# Editing a nanobody against Onchocerca volvulus glutathione S-transferase 1

The target is the GST N-terminal domain of glutathione S-transferase 1 from Onchocerca volvulus.

Target sequence: EKYTLTYFNGRGRAEVIRLLFALANVSYEDNRITRDEWKYLKPRTPFGHVPMLNVSGNVLGESHAIELLLGGRFGLLG

Starting nanobody, numbered sequentially rather than by an antibody scheme: QVQLVESGGGLVQAGGSLRLSCAASGRGVSRKDMAWFRRAPGKEREFVAAIDGARGDTYYTDSVKGRFTISRDHAKNTVSLQMNSLRPEDTAVYYCAAGDPRWAVNRSRYSWGQGTRVTVSA

The predicted pose of the binder on its target:
Amino acid sequence: EKYTLTYFNGRGRAEVIRLLFALANVSYEDNRITRDEWKYLKPRTPFGHVPMLNVSGNVLGESHAIELLLGGRFGLLG
Amino acid sequence: QVQLVESGGGLVQAGGSLRLSCAASGRGVSRKDMAWFRRAPGKEREFVAAIDGARGDTYYTDSVKGRFTISRDHAKNTVSLQMNSLRPEDTAVYYCAAGDPRWAVNRSRYSWGQGTRVTVSA
Repeated sequence: EKYTLTYFNGRGRAEVIRLLFALANVSYEDNRITRDEWKYLKPRTPFGHVPMLNVSGNVLGESHAIELLLGGRFGLLG
Repeated sequence: QVQLVESGGGLVQAGGSLRLSCAASGRGVSRKDMAWFRRAPGKEREFVAAIDGARGDTYYTDSVKGRFTISRDHAKNTVSLQMNSLRPEDTAVYYCAAGDPRWAVNRSRYSWGQGTRVTVSA
């Protein structure tokens, strides 16, 4: 599967998501954007918010939902 | 697929001007958003400017507002970046990019040019 994470350059709401990829040793594209770029991007997104995760063409919003999906896929929920 | 070729880079003194050009070709290119990014040595690629394909709205990073102008010639399928009042901090390789506005956040879906080098001497 192909993963692309879109968020600002910083920890923030994407911190746990990046840690899940690192813990699972799963490759992903870490698409770090600036706030000025976000002004262009925001109206062109399905949710108007970041982080977003693209999973083989399907875009997920909401950091907690992304965390639950990846935790489940990677066997890291316990 | 879209093909992009940048030109117009070079060496210029601070305070000077350069005009970058990006020739675009390929299916559906007239409907795509066009953008310029730049990468300074040792830094990440950063957003500079965009012009949308639908209305021609323009967007700029704060550090270039008032100095750079992005424009598009649909007849020639070119996008340009007029860069005035250049500063040494503008030194970078400048990349033209084209993307579908529906997938604008996904940079892996953009078409990218090879880049054109701009050097601004003090």

Every structure and binding outcome here is a computed prediction, not a measurement.

## Round 1: D100P, N106I, R107P and R109K

In this binder, D100P, N106I, R107P and R109K together leave predicted binding about the same. All lie in CDR3. I106 rests against target T4 and N54, where asparagine only grazed N54. P107 lies against target E29 and N31 but gives up arginine's hydrogen bond to N31 and salt bridge to E37. Positions 100 and 109 make no lasting contact. Gains and losses may cancel, and the starting design remains the current lead.

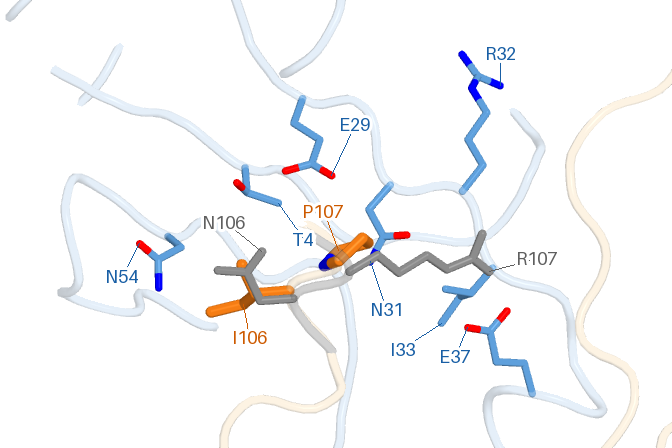
R107P and N106I near target T4, E29, N31, E37 and N54, with old side chains gray, new ones orange and target residues blue. Each close-up shows one of several predicted models, with close polar atoms joined by dashes; a bond that most other predictions lack is treated as absent in the text.

## Round 2: R55Y, G99I, V105L and R107P

Owing to R55Y, G99I, V105L and R107P, the modelled complex strengthens. In CDR3, I99 supplies a nonpolar side chain against target Y40, which glycine could not. L105 contacts target T6, T45 and M52, and its backbone hydrogen bond shifts from N31 to T6. P107 again sheds arginine's polar bonds while staying against target N31. Position 55, in CDR2, has no steady partner. No single edit can take the credit, and all four carry forward.

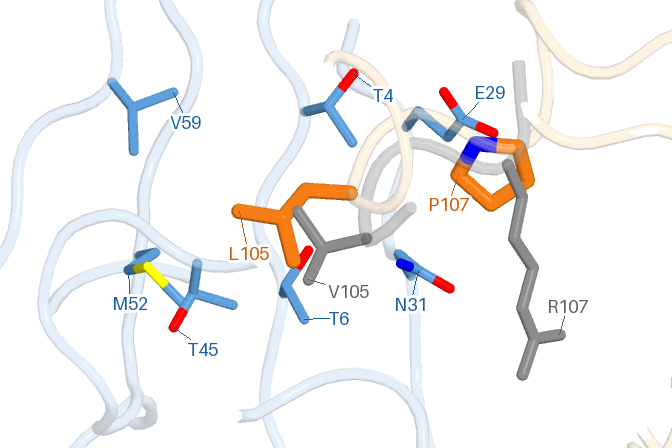
V105L and R107P near target T6, N31, T45 and M52.

## Round 3: R31T and N106I

R31T and N106I are predicted to improve binding greatly. Binder position 106 trades hydrogen bonds to target T4 and N54 for nonpolar contact with the same strand residues. Polar residues also offer carbon surface, such as threonine's methyl group, which may suit isoleucine. Binder position 31, in CDR1, makes no steady contact, but an indirect effect cannot be excluded, especially as the round 1 set included N106I and gained nothing. Both edits join the current lead.

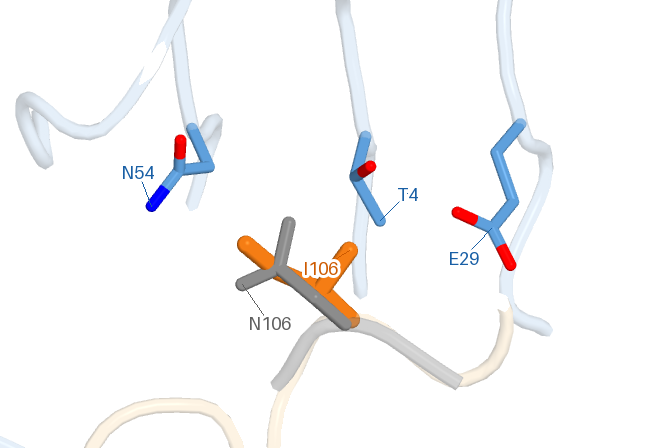
N106I beside target T4, E29 and N54.

## Round 4: T31R, D57N, W103Y and P107R

Introduced into the binder, T31R, D57N, W103Y and P107R give a lower predicted affinity. R107 recovers its salt bridge to target E37 and hydrogen bonds with E29, N31 and R32. In the same loop, Y103 loses tryptophan's contact with target G57, while binder positions 31 and 57 stay off the interface. Extra polar bonds evidently do not guarantee a better result. The current lead stands.

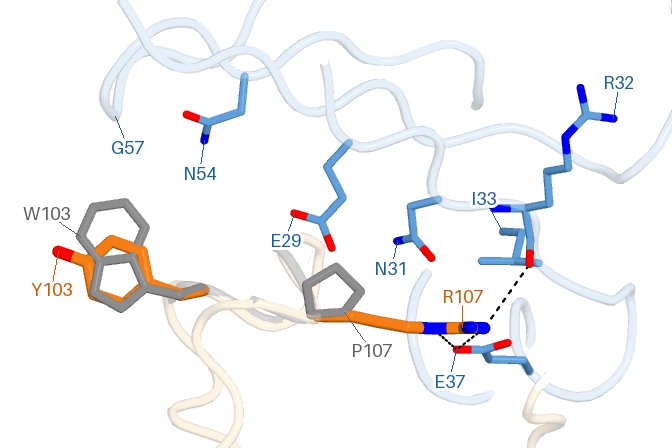
P107R and W103Y near target E29, N31, R32, E37 and G57.

## Round 5: P101Y

If P101Y is engineered into this binder, the target is expected to find it much the same partner. Proline and tyrosine alike only brush target R44 from this CDR3 position, so the aromatic ring finds little to do. The edit is dropped.

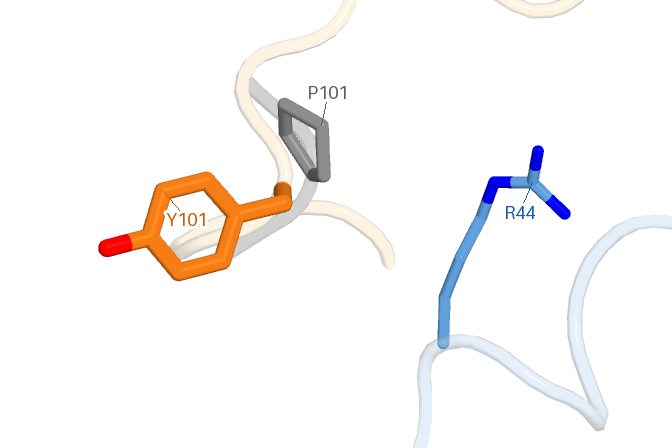
P101Y beside target R44.

## Round 6: L105S

In this binder, L105S slightly boosts predicted binding. Serine gives up leucine's packing against target T6, L41, T45 and M52 but keeps the backbone hydrogen bonds to T6 and N31. This suggests that the main chain does the useful work against the target's strands, although the contacts do not explain the gain itself. S105 enters the current lead.

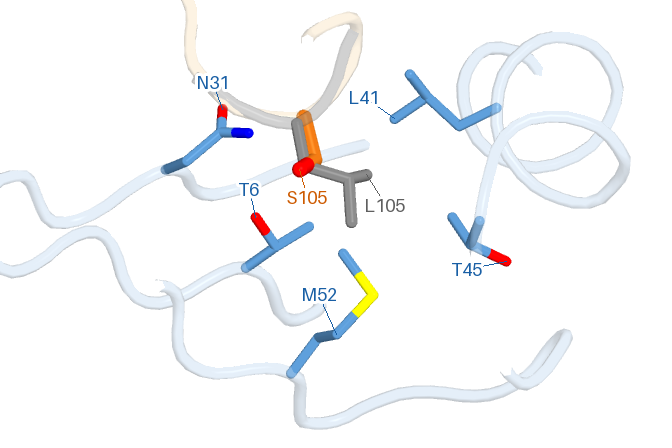
L105S among target T6, N31, L41, T45 and M52.

## Round 7: W103K

With W103K, the modelled complex stays about as strong as before. Lysine loses the tryptophan's contact with G57 in a target loop and finds no replacement, so that contact appears dispensable. The current lead keeps W103.

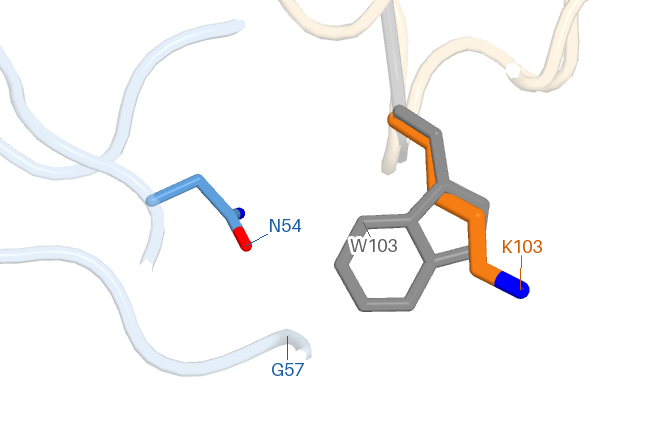
W103K near target N54 and G57.

## Round 8: T58P, S105L, P107R and R109L

T58P, S105L, P107R and R109L are predicted to impair binding severely. L105 regains its nonpolar contacts and R107 its salt bridge to target E37, while P58 and L109 hold no target residue. Framework residues F47 and T61 lose their contacts with target D36. Leucine alone costs little, judging by round 6, so the other edits probably contribute, perhaps through proline distorting CDR2 or arginine shifting CDR3. None is kept.

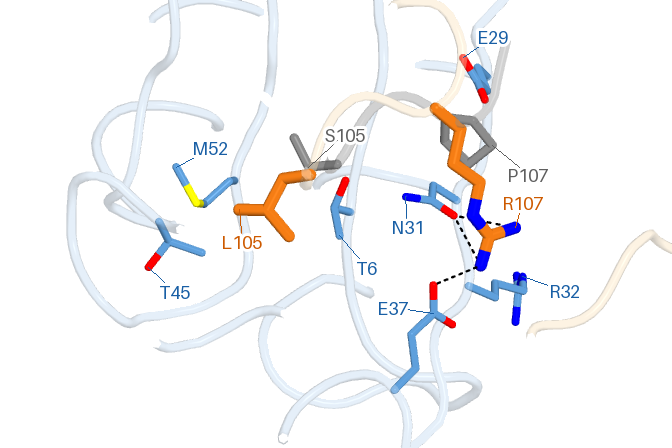
S105L and P107R near target T6, N31, E37, T45 and M52.

## Round 9: D33L and Y59I

Introduced together, D33L and Y59I badly compromise predicted affinity. In the current lead, D33 of CDR1 hydrogen bonds to target Y40 and pairs with the charge of R44, while Y59 of CDR2 lies against target K39 and Y40. The replacements offer neither charge nor an aromatic face, which may explain the loss. The variant cannot be placed reliably on the target, so its contacts are unknown, and it is set aside.

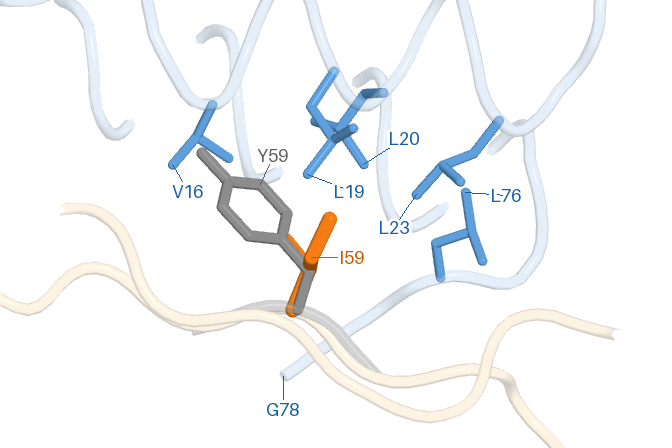
Y59I, with the old binder overlaid on the new pose, near target V16, L19, L20, L23 and L76.

## Round 10: D52E, I99Y, P101F and I106N

With D52E, I99Y, P101F and I106N built in, the binder is expected to be a far looser partner. The edits alter residues that met target R44 (binder D52), Y40 (binder I99), and T4 and N54 (binder I106). Three side chains grow near target Y40 and R44, so crowding is plausible, but no trustworthy pose emerges to show it. The current lead is unchanged.

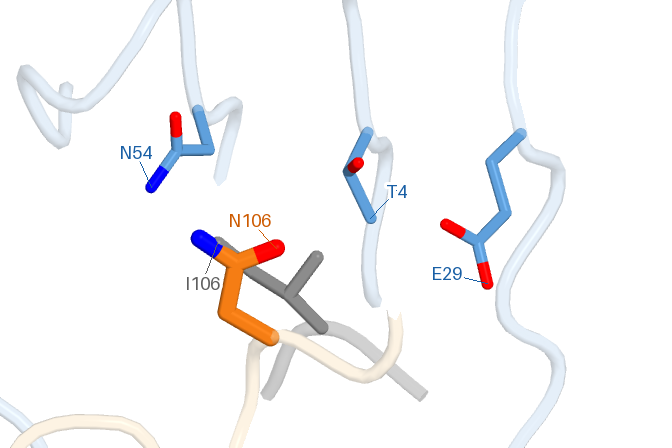
I106N with target T4, E29 and N54.

## Round 11: W103L

In this binder, W103L does not appreciably alter predicted binding. Like lysine, leucine lets go of target G57. With both charged and nonpolar replacements tolerated, this position seems to contribute little. The edit is not adopted.

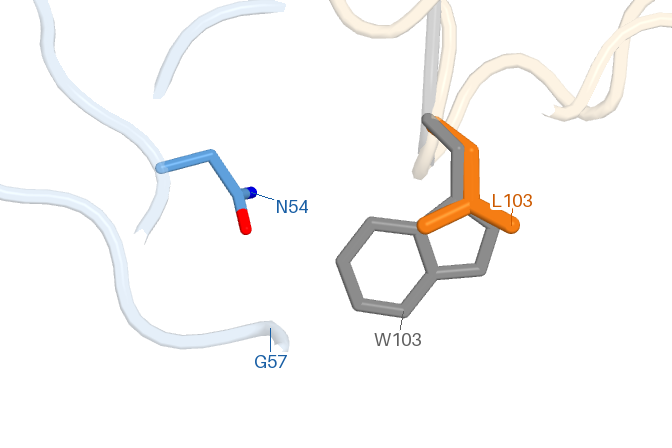
W103L near target N54 and G57.

## Round 12: D52A

After D52A, the complex keeps roughly its computed strength. This CDR2 position exchanges a salt bridge with target R44 for a contact with Y40. The new packing may compensate, or binder D33 may be partner enough for the arginine. D52 stays in the current lead.

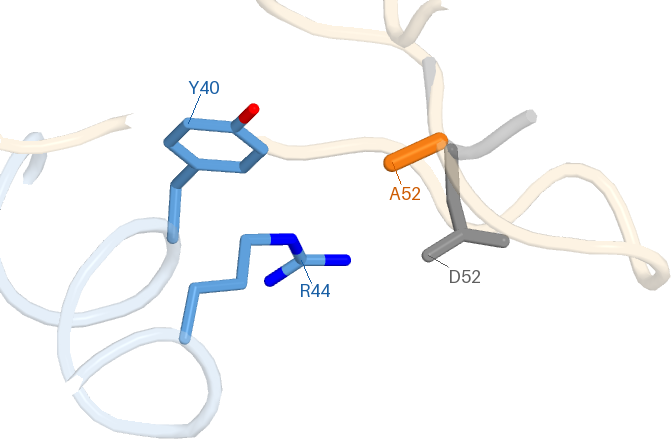
D52A beside target Y40 and R44.

## Round 13: Y59E and S105L

Y59E and S105L are predicted to impair binding sharply, and the binder's placement becomes uncertain. S105L merely undoes the slight gain of round 6, which points to Y59E as the main cause. Glutamate might look attractive near target K39, but it probably cannot replace the broad ring that lay against K39 and Y40. Both edits are discarded.

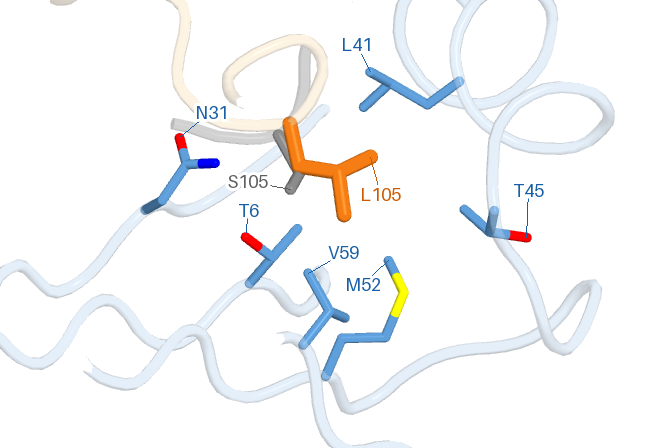
S105L with target T6, N31, L41, T45 and M52.

## Round 14: G53V, W103Y, S105F and P107R

Introduced into the binder, G53V, W103Y, S105F and P107R give a much poorer predicted affinity. F105 keeps the backbone bonds and reaches target T45, P46, M52 and V59, and R107 pairs with target E37. V53 and Y103 have no steady partners. Meanwhile, binder I106 leaves target T4 and N54, and binder S108 loses its backbone bond to target E29. The added bulk may pry this stretch of CDR3 off the strands. The current lead holds.

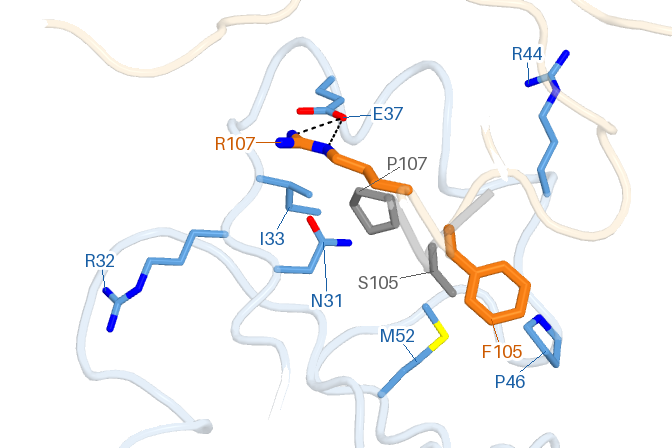
S105F and P107R near target N31, E37, P46 and M52.

## Round 15: D33Q and S105Y

If D33Q and S105Y are engineered in, the target is predicted to hold the binder far more loosely. Neutral Q33 retains the hydrogen bond to target Y40 but loses the packing there and the salt bridge to R44. Y105 spreads over target T6, T45, P46 and M52 yet loses the backbone bond to T6. Either edit could be responsible, and neither carries forward.

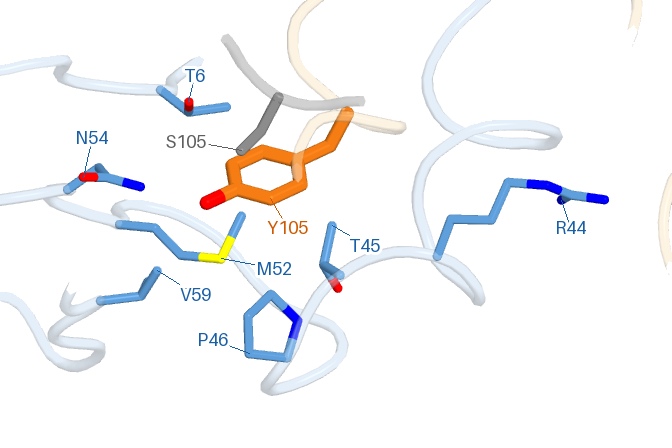
S105Y among target T6, T45, P46 and M52.

## Round 16: S105V

In this binder, S105V reduces predicted binding. Valine keeps the backbone bonds and adds contact with target T6 and M52, so the contacts alone do not explain the drop. Its branching close to the main chain may fit poorly here. Serine stays.

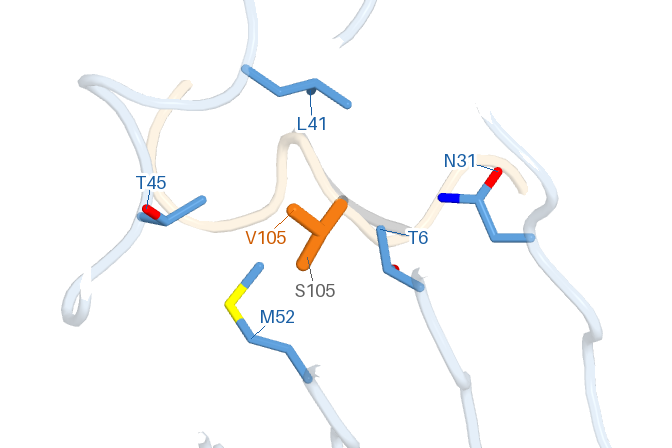
S105V near target T6, N31 and M52.

## Round 17: W103Y and S105G

With W103Y and S105G, the modelled complex holds about as well as before. Y103 again loses contact with target G57. Glycine keeps the bonds to target T6 and N31 without any side chain, supporting the idea that position 105 works through its backbone. The current lead is retained.

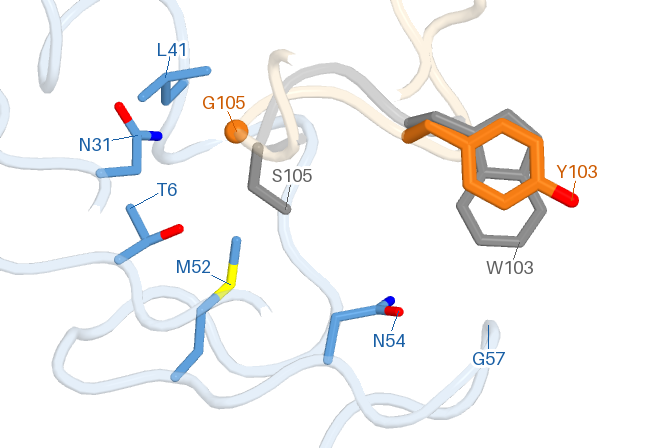
S105G and W103Y near target T6, N31, M52 and G57.

## The final design

The best design is the lead from round 6, carrying R31T, R55Y, G99I, V105S, N106I and R107P. It is predicted to bind far better than the start, and its interface is modelled with confidence.

Final sequence: QVQLVESGGGLVQAGGSLRLSCAASGRGVSTKDMAWFRRAPGKEREFVAAIDGAYGDTYYTDSVKGRFTISRDHAKNTVSLQMNSLRPEDTAVYYCAAIDPRWASIPSRYSWGQGTRVTVSA

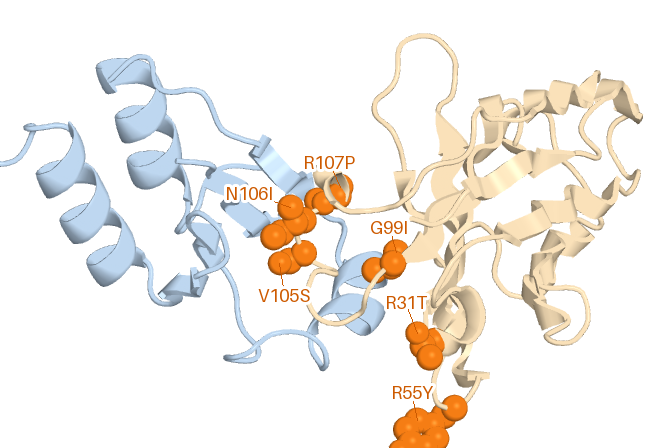
The whole final complex, with the target pale blue, the binder pale orange and side chains that differ from the start as orange spheres.

## What this target wants from a binder

Around target K39, Y40 and R44, the predictions favor tyrosine at binder position 59. They also support an acidic D33 and a nonpolar I99, though neither was changed alone. Nearby, binder framework residues F47, T61 and D62 meet the target helix at D36.

Along the target's strands, the predictions favor a small residue at binder position 105, serine or perhaps glycine, with its backbone bonded to target T6 and N31. Binder I106 covers target T4 and N54, P107 rests on target N31, and S108 hydrogen bonds to target E29. The support for isoleucine and proline comes only from combined edits.

Binder positions 52, 101 and 103 tolerate the single replacements tried, without benefit. The predictions argue against removing the ring at 59 or the charge at 33, and against valine or aromatic residues at 105. Every set of edits that restores arginine at 107 also fares worse, despite the salt bridge it brings.